A phenylalanine on a strand, with a methionine and a proline nearby, marks the site on this target, a restriction endonuclease type IV Mrr domain-containing protein from a Candidatus Bathyarchaeota archaeon.

The target sequence: MEPEVHLIEKYFQEILHCFTMTNVRLKRGKEIDLLAINPMTGEKFHVEARVATSRGFALREKDTYTSQGRPHRRGLDYFAKEKFDHLTVVEKIRELFGSSDYRKVLIVWNTEDNFAHLPQLAKEKYNIEIWGIRHLLREFMKTRITTGSRDDILRTMELVSSILHEEKILKLDRL

The starting design, a 66-residue minibinder: MLASFSSDSRAEIRRLVRELAGSGKLERMSPEEREVIRRFARKVEAGEDPTAEEYQAVFMAFARLQ

Predicted structure:
Amino acid sequence: MEPEVHLIEKYFQEILHCFTMTNVRLKRGKEIDLLAINPMTGEKFHVEARVATSRGFALREKDTYTSQGRPHRRGLDYFAKEKFDHLTVVEKIRELFGSSDYRKVLIVWNTEDNFAHLPQLAKEKYNIEIWGIRHLLREFMKTRITTGSRDDILRTMELVSSILHEEKILKLDRL
Amino acid sequence: MLASFSSDSRAEIRRLVRELAGSGKLERMSPEEREVIRRFARKVEAGEDPTAEEYQAVFMAFARLQ
């Protein structure tokens, strides 16, 4: 499991109080990063992550290409069509959730670029919410999970948070 | 292949099941769904690992809970 998917799963479990499935492999080679259900509210989520730190480029609406015309970075349109709205994926989610009433969430590294309207466009055009992983991390650090968890990601977050807090670096705003 | 299960989630799963029981929402489920959830909860309390099929059955039951 990729570290970012594991972190996102723990956010949905610990902060959003969801029951989760990760890395749902479909029989025709498609994969879903995360499905989540809050059984108290009935709220359901399909979550995809695009958080490669080696690719710290902000998400754009469309794919980008090199000067040689080769694909460089996938845009929102790609994720909408191939990750969220692909028929095989939609059919599997309908099977698992028993409905088509769920939130589509794309989690990215950076949403502050030349396309500040992108979250609004994603919602209007595709009914996709764009969340920033830095916001998720901030929420984790504010929660101060100190219960001696055996989960490697939660323990690591606790250690980092303690150091940052001790040095008064962590402001708990938009970092 | 079915979804992966994480045993590190035991405390959160235990809390969710207790909240559902206290809310009365488990009473809205079919007897079969309640049995699936009860067996799952018993395994989690005992430190046993549910099967992938058991996990998926619980997930689908929660998804259909109103």
């Amino acid at each position: 499991m990729e570290p970012e998917v594991h972190l996102i799963e723990k956010y949905f479990q610990e902060i959003l109080h969801c029951f989760t499935m990760t890395n749902v492999r479909l029989k025709r080679g498609k994969e879903i990063d995360l499905l989540a259900i809050n059984p108290m509210t009935g709220e359901k989520f399909h979550v995809e992550a695009r958080v490669a730190t080696s690719r710290g480029f902000a998400l754009r609406e469309k794919d980008t290409y090199t000067s040689q015309g080769r694909p460089h970075r996938r845009g929102l349109d790609y994720f909408a069509k191939e990750k969220f709205d692909h028929l095989t994926v939609v059919e599997k989610i309908r099977e698992l959730f028993g409905s088509s009433d769920y939130r589509k969430v794309l989690i990215v590294w950076n949403t502050e670029d030349n396309f500040a309207h992108l979250p609004q466009l994603a919602k209007e055009k595709y009914n996709i919410e764009i969340w920033g992983i830095r916001h998720l991390l901030r929420e984790f650090m504010k929660t101060r999970i100190t219960t001696g968890s055996r989960d490697d990601i939660l323990r690591t977050m606790e250690l980092v948070s303690s150091i940052l807090h001790e040095e008064k670096i962590l402001k708990l705003d938009r970092l | 292949m079915l979804a992966s299960f994480s045993s590190d989630s035991r405390a959160e799963i235990r809390r969710l099941v207790r909240e559902l029981a206290g809310s009365g929402k488990l009473e809205r489920m079919s007897p079969e769904e309640r049995e699936v959830i009860r067996r799952f909860a018993r395994k989690v309390e005992a430190g046993e690992d549910p099967t992938a099929e058991e996990y998926q059955a619980v997930f689908m039951a929660f998804a259909r809970l109103q």

Nothing here is measured in a lab: structures and outcomes alike are computed. That phenylalanine is the target's F19, and the binder faces it mainly with its first and third helices. Every change is made in the binder, and each mutant is built from and compared with the best design so far, which stays in place unless a mutant beats it.

Does the mutant with F59→A and M60→V enhance predicted binding? No, it reduces it greatly. On helix 3, F59 lies against the target's F19, T20, M21, L35, I37 and F97, while M60 touches its L96. Alanine cannot fill a ring's space, and valine is shorter than methionine. Lost hydrophobic packing is the likely cause, though the mutant has no reliable pose to inspect.

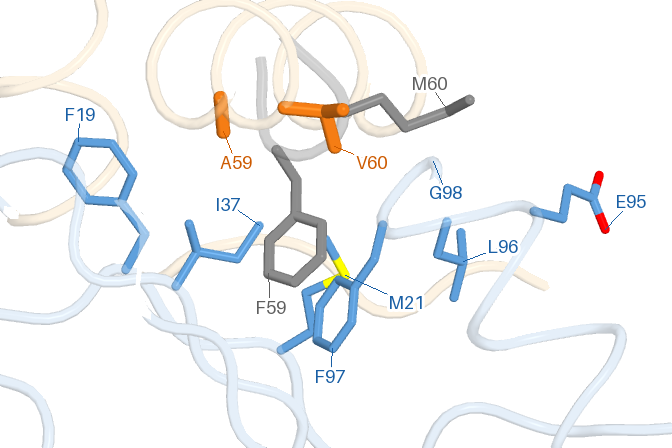
F59→A and M60→V by the target's F19, M21, I37, L96 and F97, with old side chains gray, new ones orange and target residues blue. The close-ups each come from a single predicted structure, whose polar contacts are dashed; the discussion ignores those that don't recur across predictions.

Is the mutant with M1→F and L20→D predicted to bind more strongly? No, it appears to bind far more weakly. The binder's first residue goes from grazing the target's R25 to resting on its K92. On helix 1, L20 covers the target's P39 and M40, but aspartate keeps no steady contact, and the binder shifts. A charge probably suits that nonpolar patch poorly.

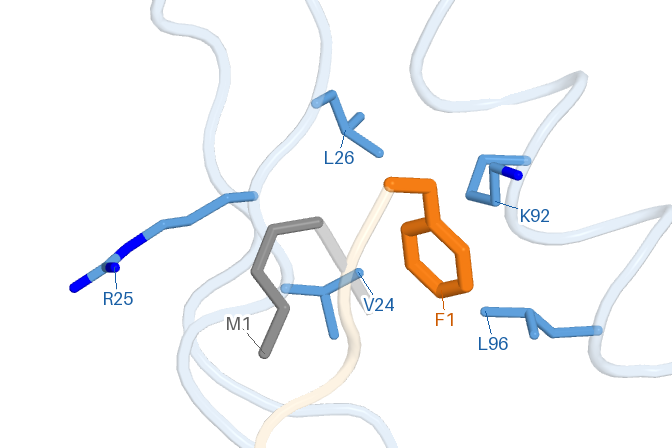
M1→F near the target's R25 and K92, with the old binder laid onto the new pose.

Can you tell whether Q56→L with V58→W improves or worsens predicted binding? It worsens it sharply. Both lie on helix 3, Q56 against the target's M21 and L96, and V58 against its F19. Tryptophan may be too bulky here, but with paired changes and no dependable pose, that remains a guess.

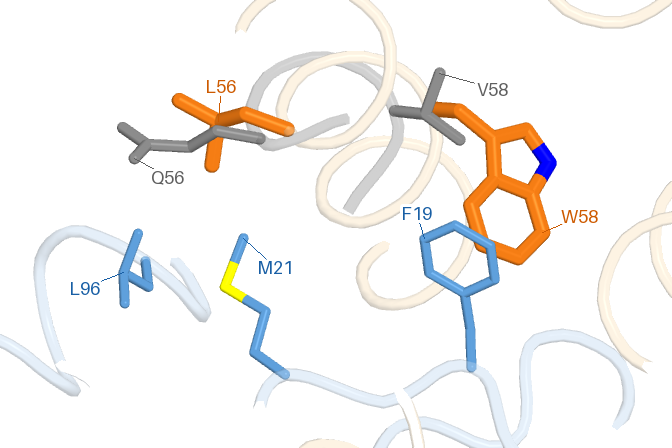
Q56→L and V58→W by the target's F19, M21 and L96, with the mutant laid onto the earlier pose.

Does M1→F alone enhance binding in the model? No, it reduces it. The phenylalanine finds no lasting partner, and the binder's A63 loses its contacts with the target's I37 and K44, although other contacts form. The drop is smaller than with L20→D included, suggesting that the aspartate does harm of its own.

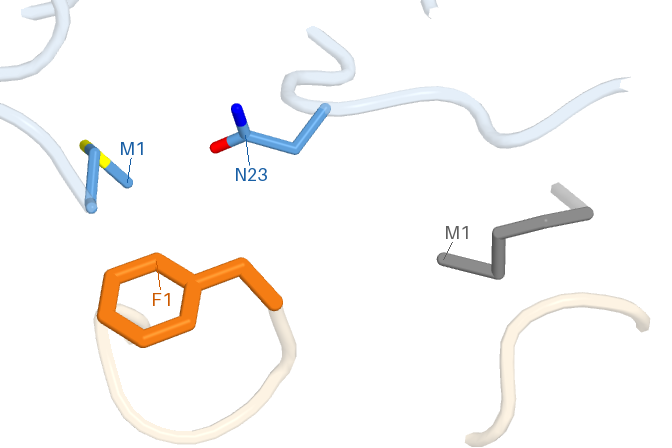
M1→F near the target's M1 and N23, with the old binder laid onto the new pose.

Is the L16→Y mutant predicted to bind more strongly? No, it appears much weaker. L16, on helix 1, nestles against the target's F19 and P39. Tyrosine keeps P39 and hydrogen-bonds to the backbone of the target's H17 and C18, but leaves F19, as does the binder's F40. The new bonds apparently cannot make up for the disturbed packing.

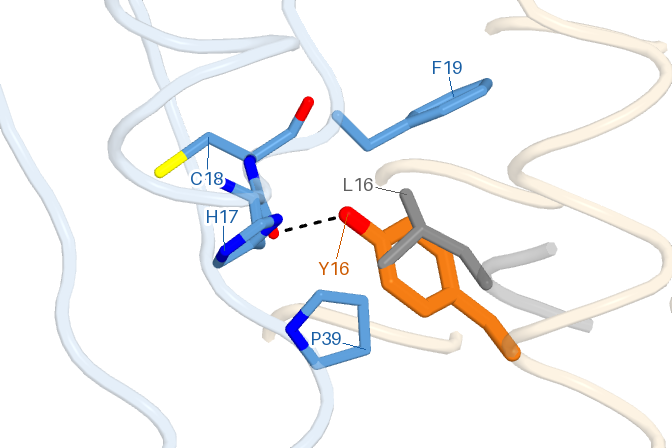
L16→Y beside the target's H17, C18, F19 and P39.

Does S4→R with L65→I improve or worsen predicted binding? It improves it, and this mutant becomes the best design so far. Both positions lie in terminal loops. Arginine gives up serine's hydrogen bond to the target's T22, and isoleucine, like leucine, only brushes its P39. Elsewhere, the binder's R15 gains a salt bridge to the target's E14, and F59 reaches the target's L96. The benefit may be indirect, and neither change can claim it alone.

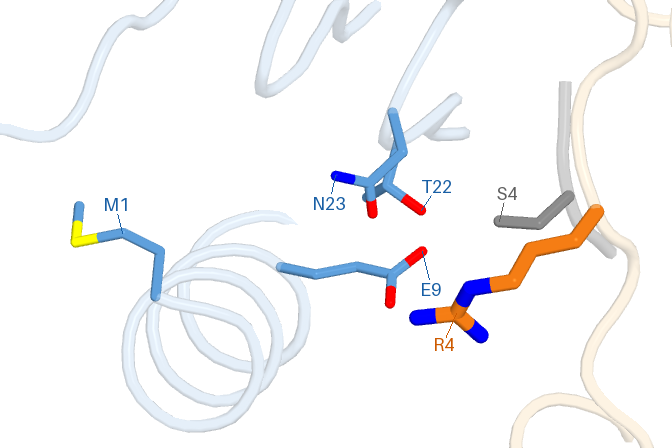
S4→R near the target's M1, E9, T22 and N23.

Does I13→M enhance computed binding? No, it reduces it. Either side chain rests on the target's F19 from helix 1, but with methionine the binder loses contacts with the target's K10, E14 and M21. The more rigid, branched isoleucine may seat this helix better.

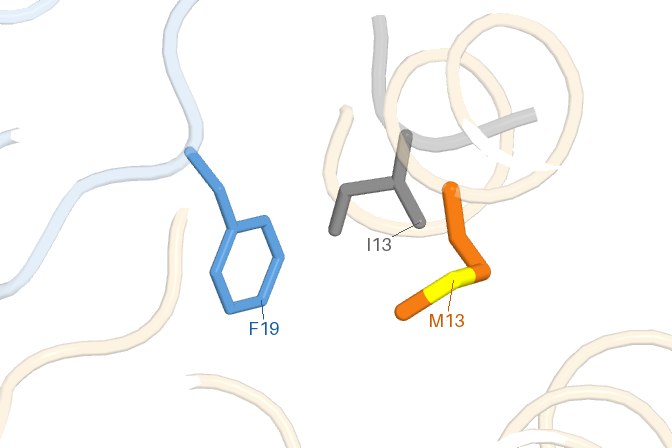
I13→M against the target's F19.

Is the K25→I mutant predicted to bind more strongly? No, it appears far weaker. From the loop after helix 1, K25 lies along the target's M40, whereas isoleucine only skims that residue and P39. Lysine's long carbon chain seems to supply a reach that a shorter hydrophobic side chain lacks.

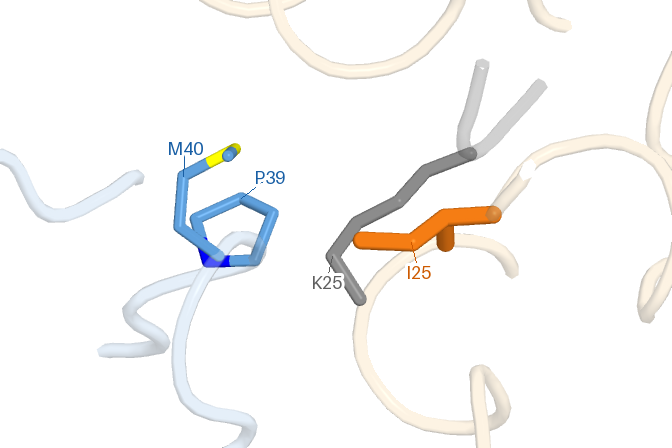
K25→I beside the target's P39 and M40.

Can you tell whether Y55→L with I65→R improves or worsens modelled binding? It worsens it greatly. Y55, on helix 3, packs along the target's F19 strand and hydrogen-bonds to the backbone of its T20, while I65 hardly meets the target. Leucine has neither ring nor hydroxyl, which makes it the likelier cause, but no trustworthy pose emerges to check this.

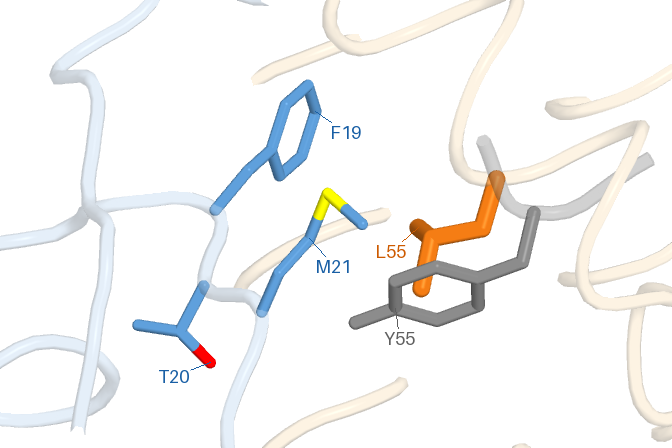
Y55→L by the target's F19, T20 and M21.

Does the mutant with L16→F and K25→R enhance predicted binding? No, it reduces it. Phenylalanine keeps the target's F19 and P39 and adds its H17 and C18. Arginine keeps the target's M40 and bonds to the backbone there. Yet the binder's S9 loses its hydrogen bonds to the target's K10 and Q13, so the larger side chains may gain locally while unsettling helix 1.

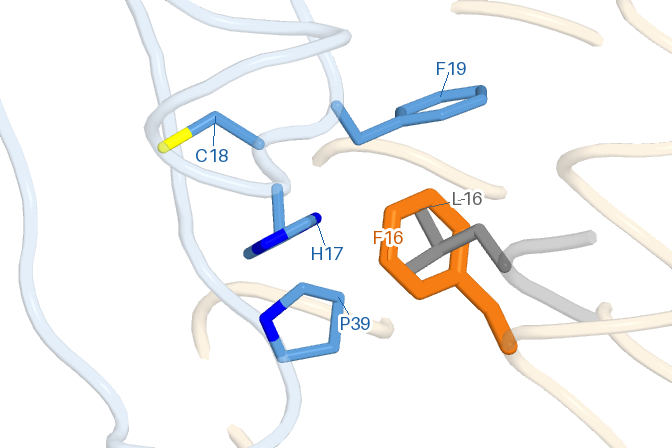
L16→F beside the target's H17, C18, F19 and P39.

Is the mutant with R4→D and L20→D predicted to bind more strongly? No, it appears to bind much more weakly. Position 4, previously without a steady partner, pairs its backbone with that of the target's T22. Aspartate at position 20 again abandons the target's P39 and M40, and again the binder moves, which points to the missing leucine.

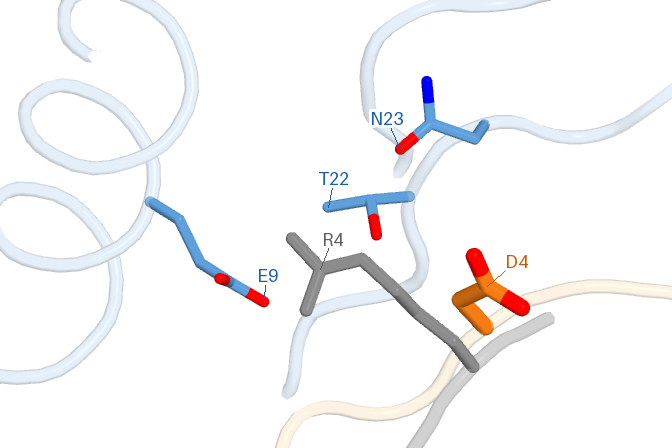
R4→D near the target's E9, T22 and N23.

Does R15→E with L20→A improve or worsen predicted binding? It worsens it severely. Glutamate on helix 1 cannot keep R15's salt bridge to the target's E14, and alanine falls short of its P39 and M40. The pose shifts even without a charge at position 20, suggesting that leucine's bulk matters, though the lost bridge may contribute.

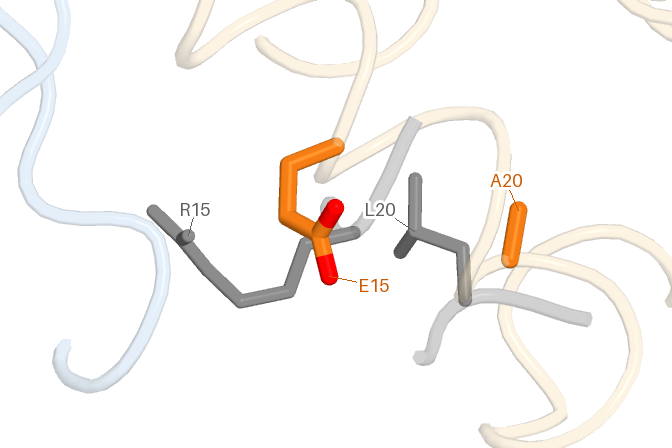
R15→E and L20→A, with the old binder laid onto the new pose and no target residue close enough to draw.

Does M1→F enhance predicted binding now that R4 and I65 are present? No, it reduces it. The ring trades methionine's contact with the target's R25 for its M21, V24 and K92. Meanwhile the binder's A63 again leaves the target's I37, so extra packing at the tail may come at the main interface's expense.

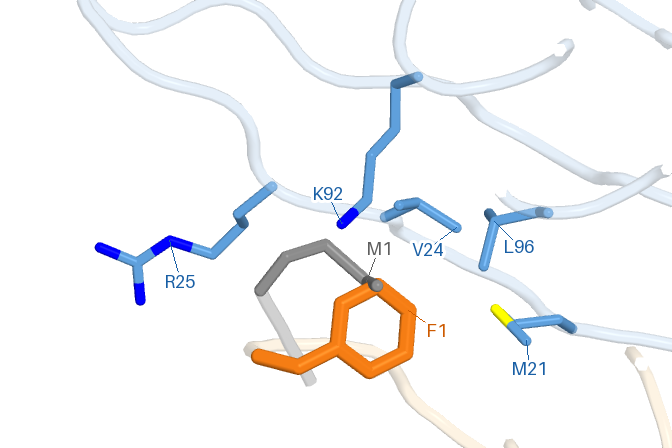
M1→F among the target's M21, V24, R25, K92 and L96.

Is the mutant with A63→F and I65→F predicted to bind more strongly? No, it appears far weaker. A63, late in helix 3, sits against the target's I37 and F97, with its backbone bonded to the target's K44, while I65 is peripheral. A ring probably cannot fit where that methyl group does, though there is no credible pose to confirm it.

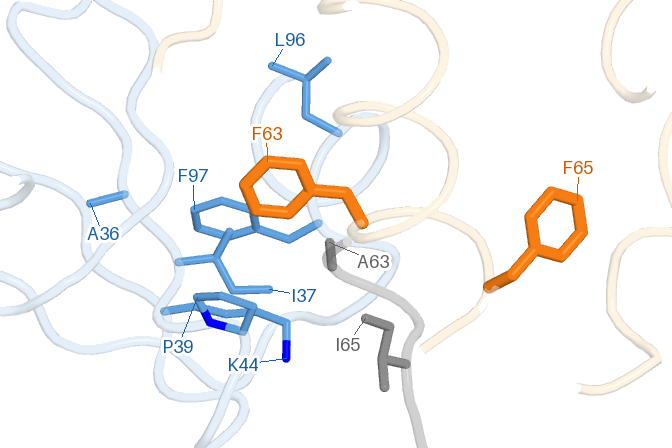
A63→F and I65→F by the target's I37, P39, K44 and F97.

Can you tell whether E19→M with S23→Y improves or worsens computed binding? It worsens it a great deal. Both new side chains on helix 1 lean on the target's M40, which S23 already touches and E19 only grazes. Farther along, the binder's S9 loses its bonds to the target's K10 and Q13. The contacts do not readily explain so large a drop.

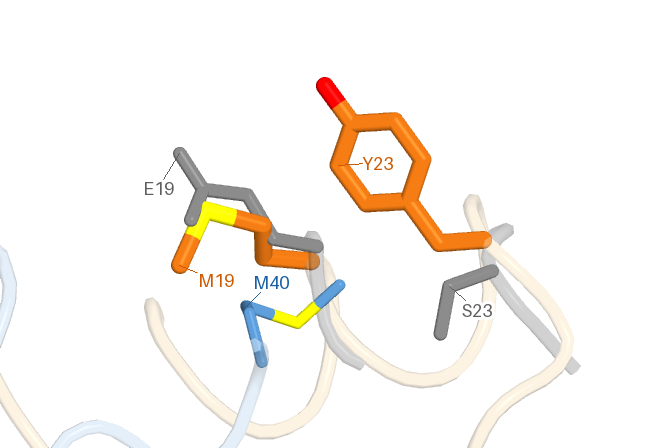
E19→M and S23→Y around the target's M40.

Does E12→R enhance predicted binding? Yes, it does, and this mutant becomes the best design so far. On helix 1, E12 forms a salt bridge with the target's K10 but also sits near its like-charged E14. Arginine forms a salt bridge with E14 instead and still packs on the target's Q13. Turning repulsion into attraction plausibly explains the gain. The binder's S9 loses its hydrogen bonds here too, so their loss alone is unlikely to explain the earlier drops.

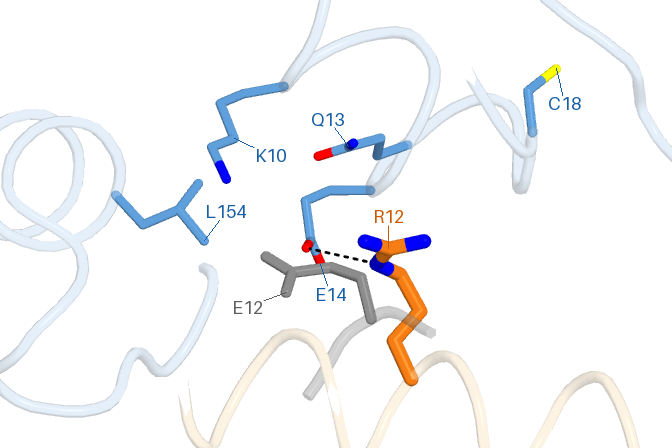
E12→R beside the target's K10, Q13 and E14.

Is the mutant with R12→V and L16→T predicted to bind more strongly? No, it appears much weaker. Valine scarcely reaches the target's Q13 and E14 and cannot form the salt bridge. Threonine still touches the target's P39, but is smaller and more polar than leucine. Both are also less suited to a helix, so either could be responsible.

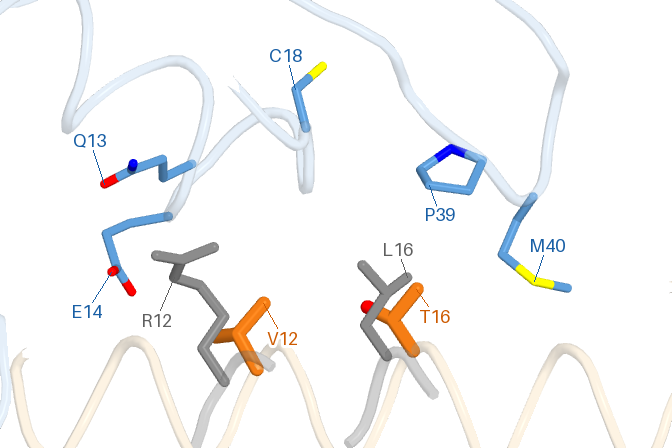
R12→V and L16→T near the target's Q13, E14 and P39.

Does F62→Y improve or worsen predicted binding? It worsens it greatly. Both rings reach the target's F19 and P39 from helix 3, but with tyrosine the pose shifts, and the binder's L20 and K25 come away from the target's M40. The added hydroxyl seems hard to accommodate in this nonpolar spot.

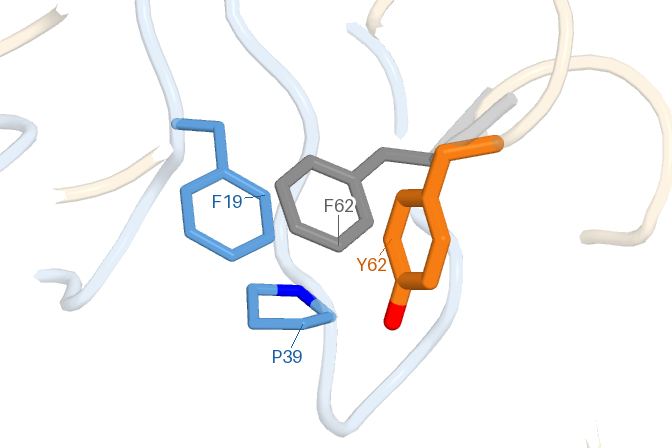
F62→Y against the target's F19 and P39.

The best design overall carries S4→R, E12→R and L65→I. It is predicted to bind far better than the start, and its interface is modelled with confidence.

The final sequence: MLARFSSDSRARIRRLVRELAGSGKLERMSPEEREVIRRFARKVEAGEDPTAEEYQAVFMAFARIQ

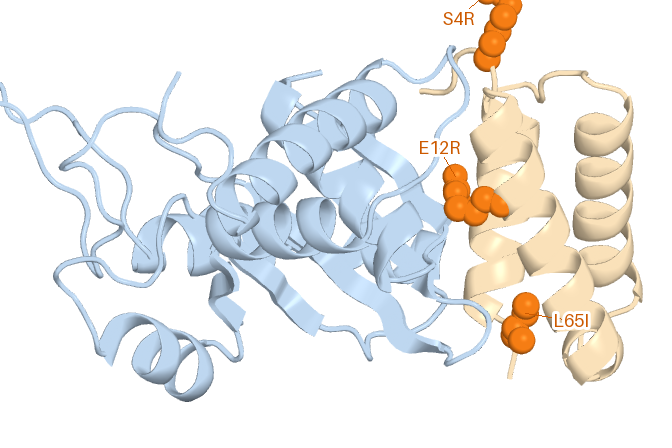
The whole final complex, with the target pale blue, the binder pale orange and the side chains that differ from the start as orange spheres.

What does this target want from a binder? The predictions favor a closely fitted hydrophobic surface over its F19, M21, I37, L96 and F97. Helix 3 supplies most of it, with phenylalanines at 59 and 62, tyrosine at 55 bonding to the target's backbone, and small side chains at 58 and 63. Apart from F62, the evidence for these comes from paired changes.

On and just beyond helix 1, the predictions favor isoleucine at 13, leucines at 16 and 20, and a long lysine at 25, the last three covering the target's P39 and M40 between them. Position 12 is best served by a long, positive side chain facing the target's E14.

They disfavor shrinking or charging L20, adding a hydroxyl to F62, and putting rings at binder positions 1 or 16. Extra contacts are a poor guide by themselves, since several mutants gain them and are still predicted to bind more weakly.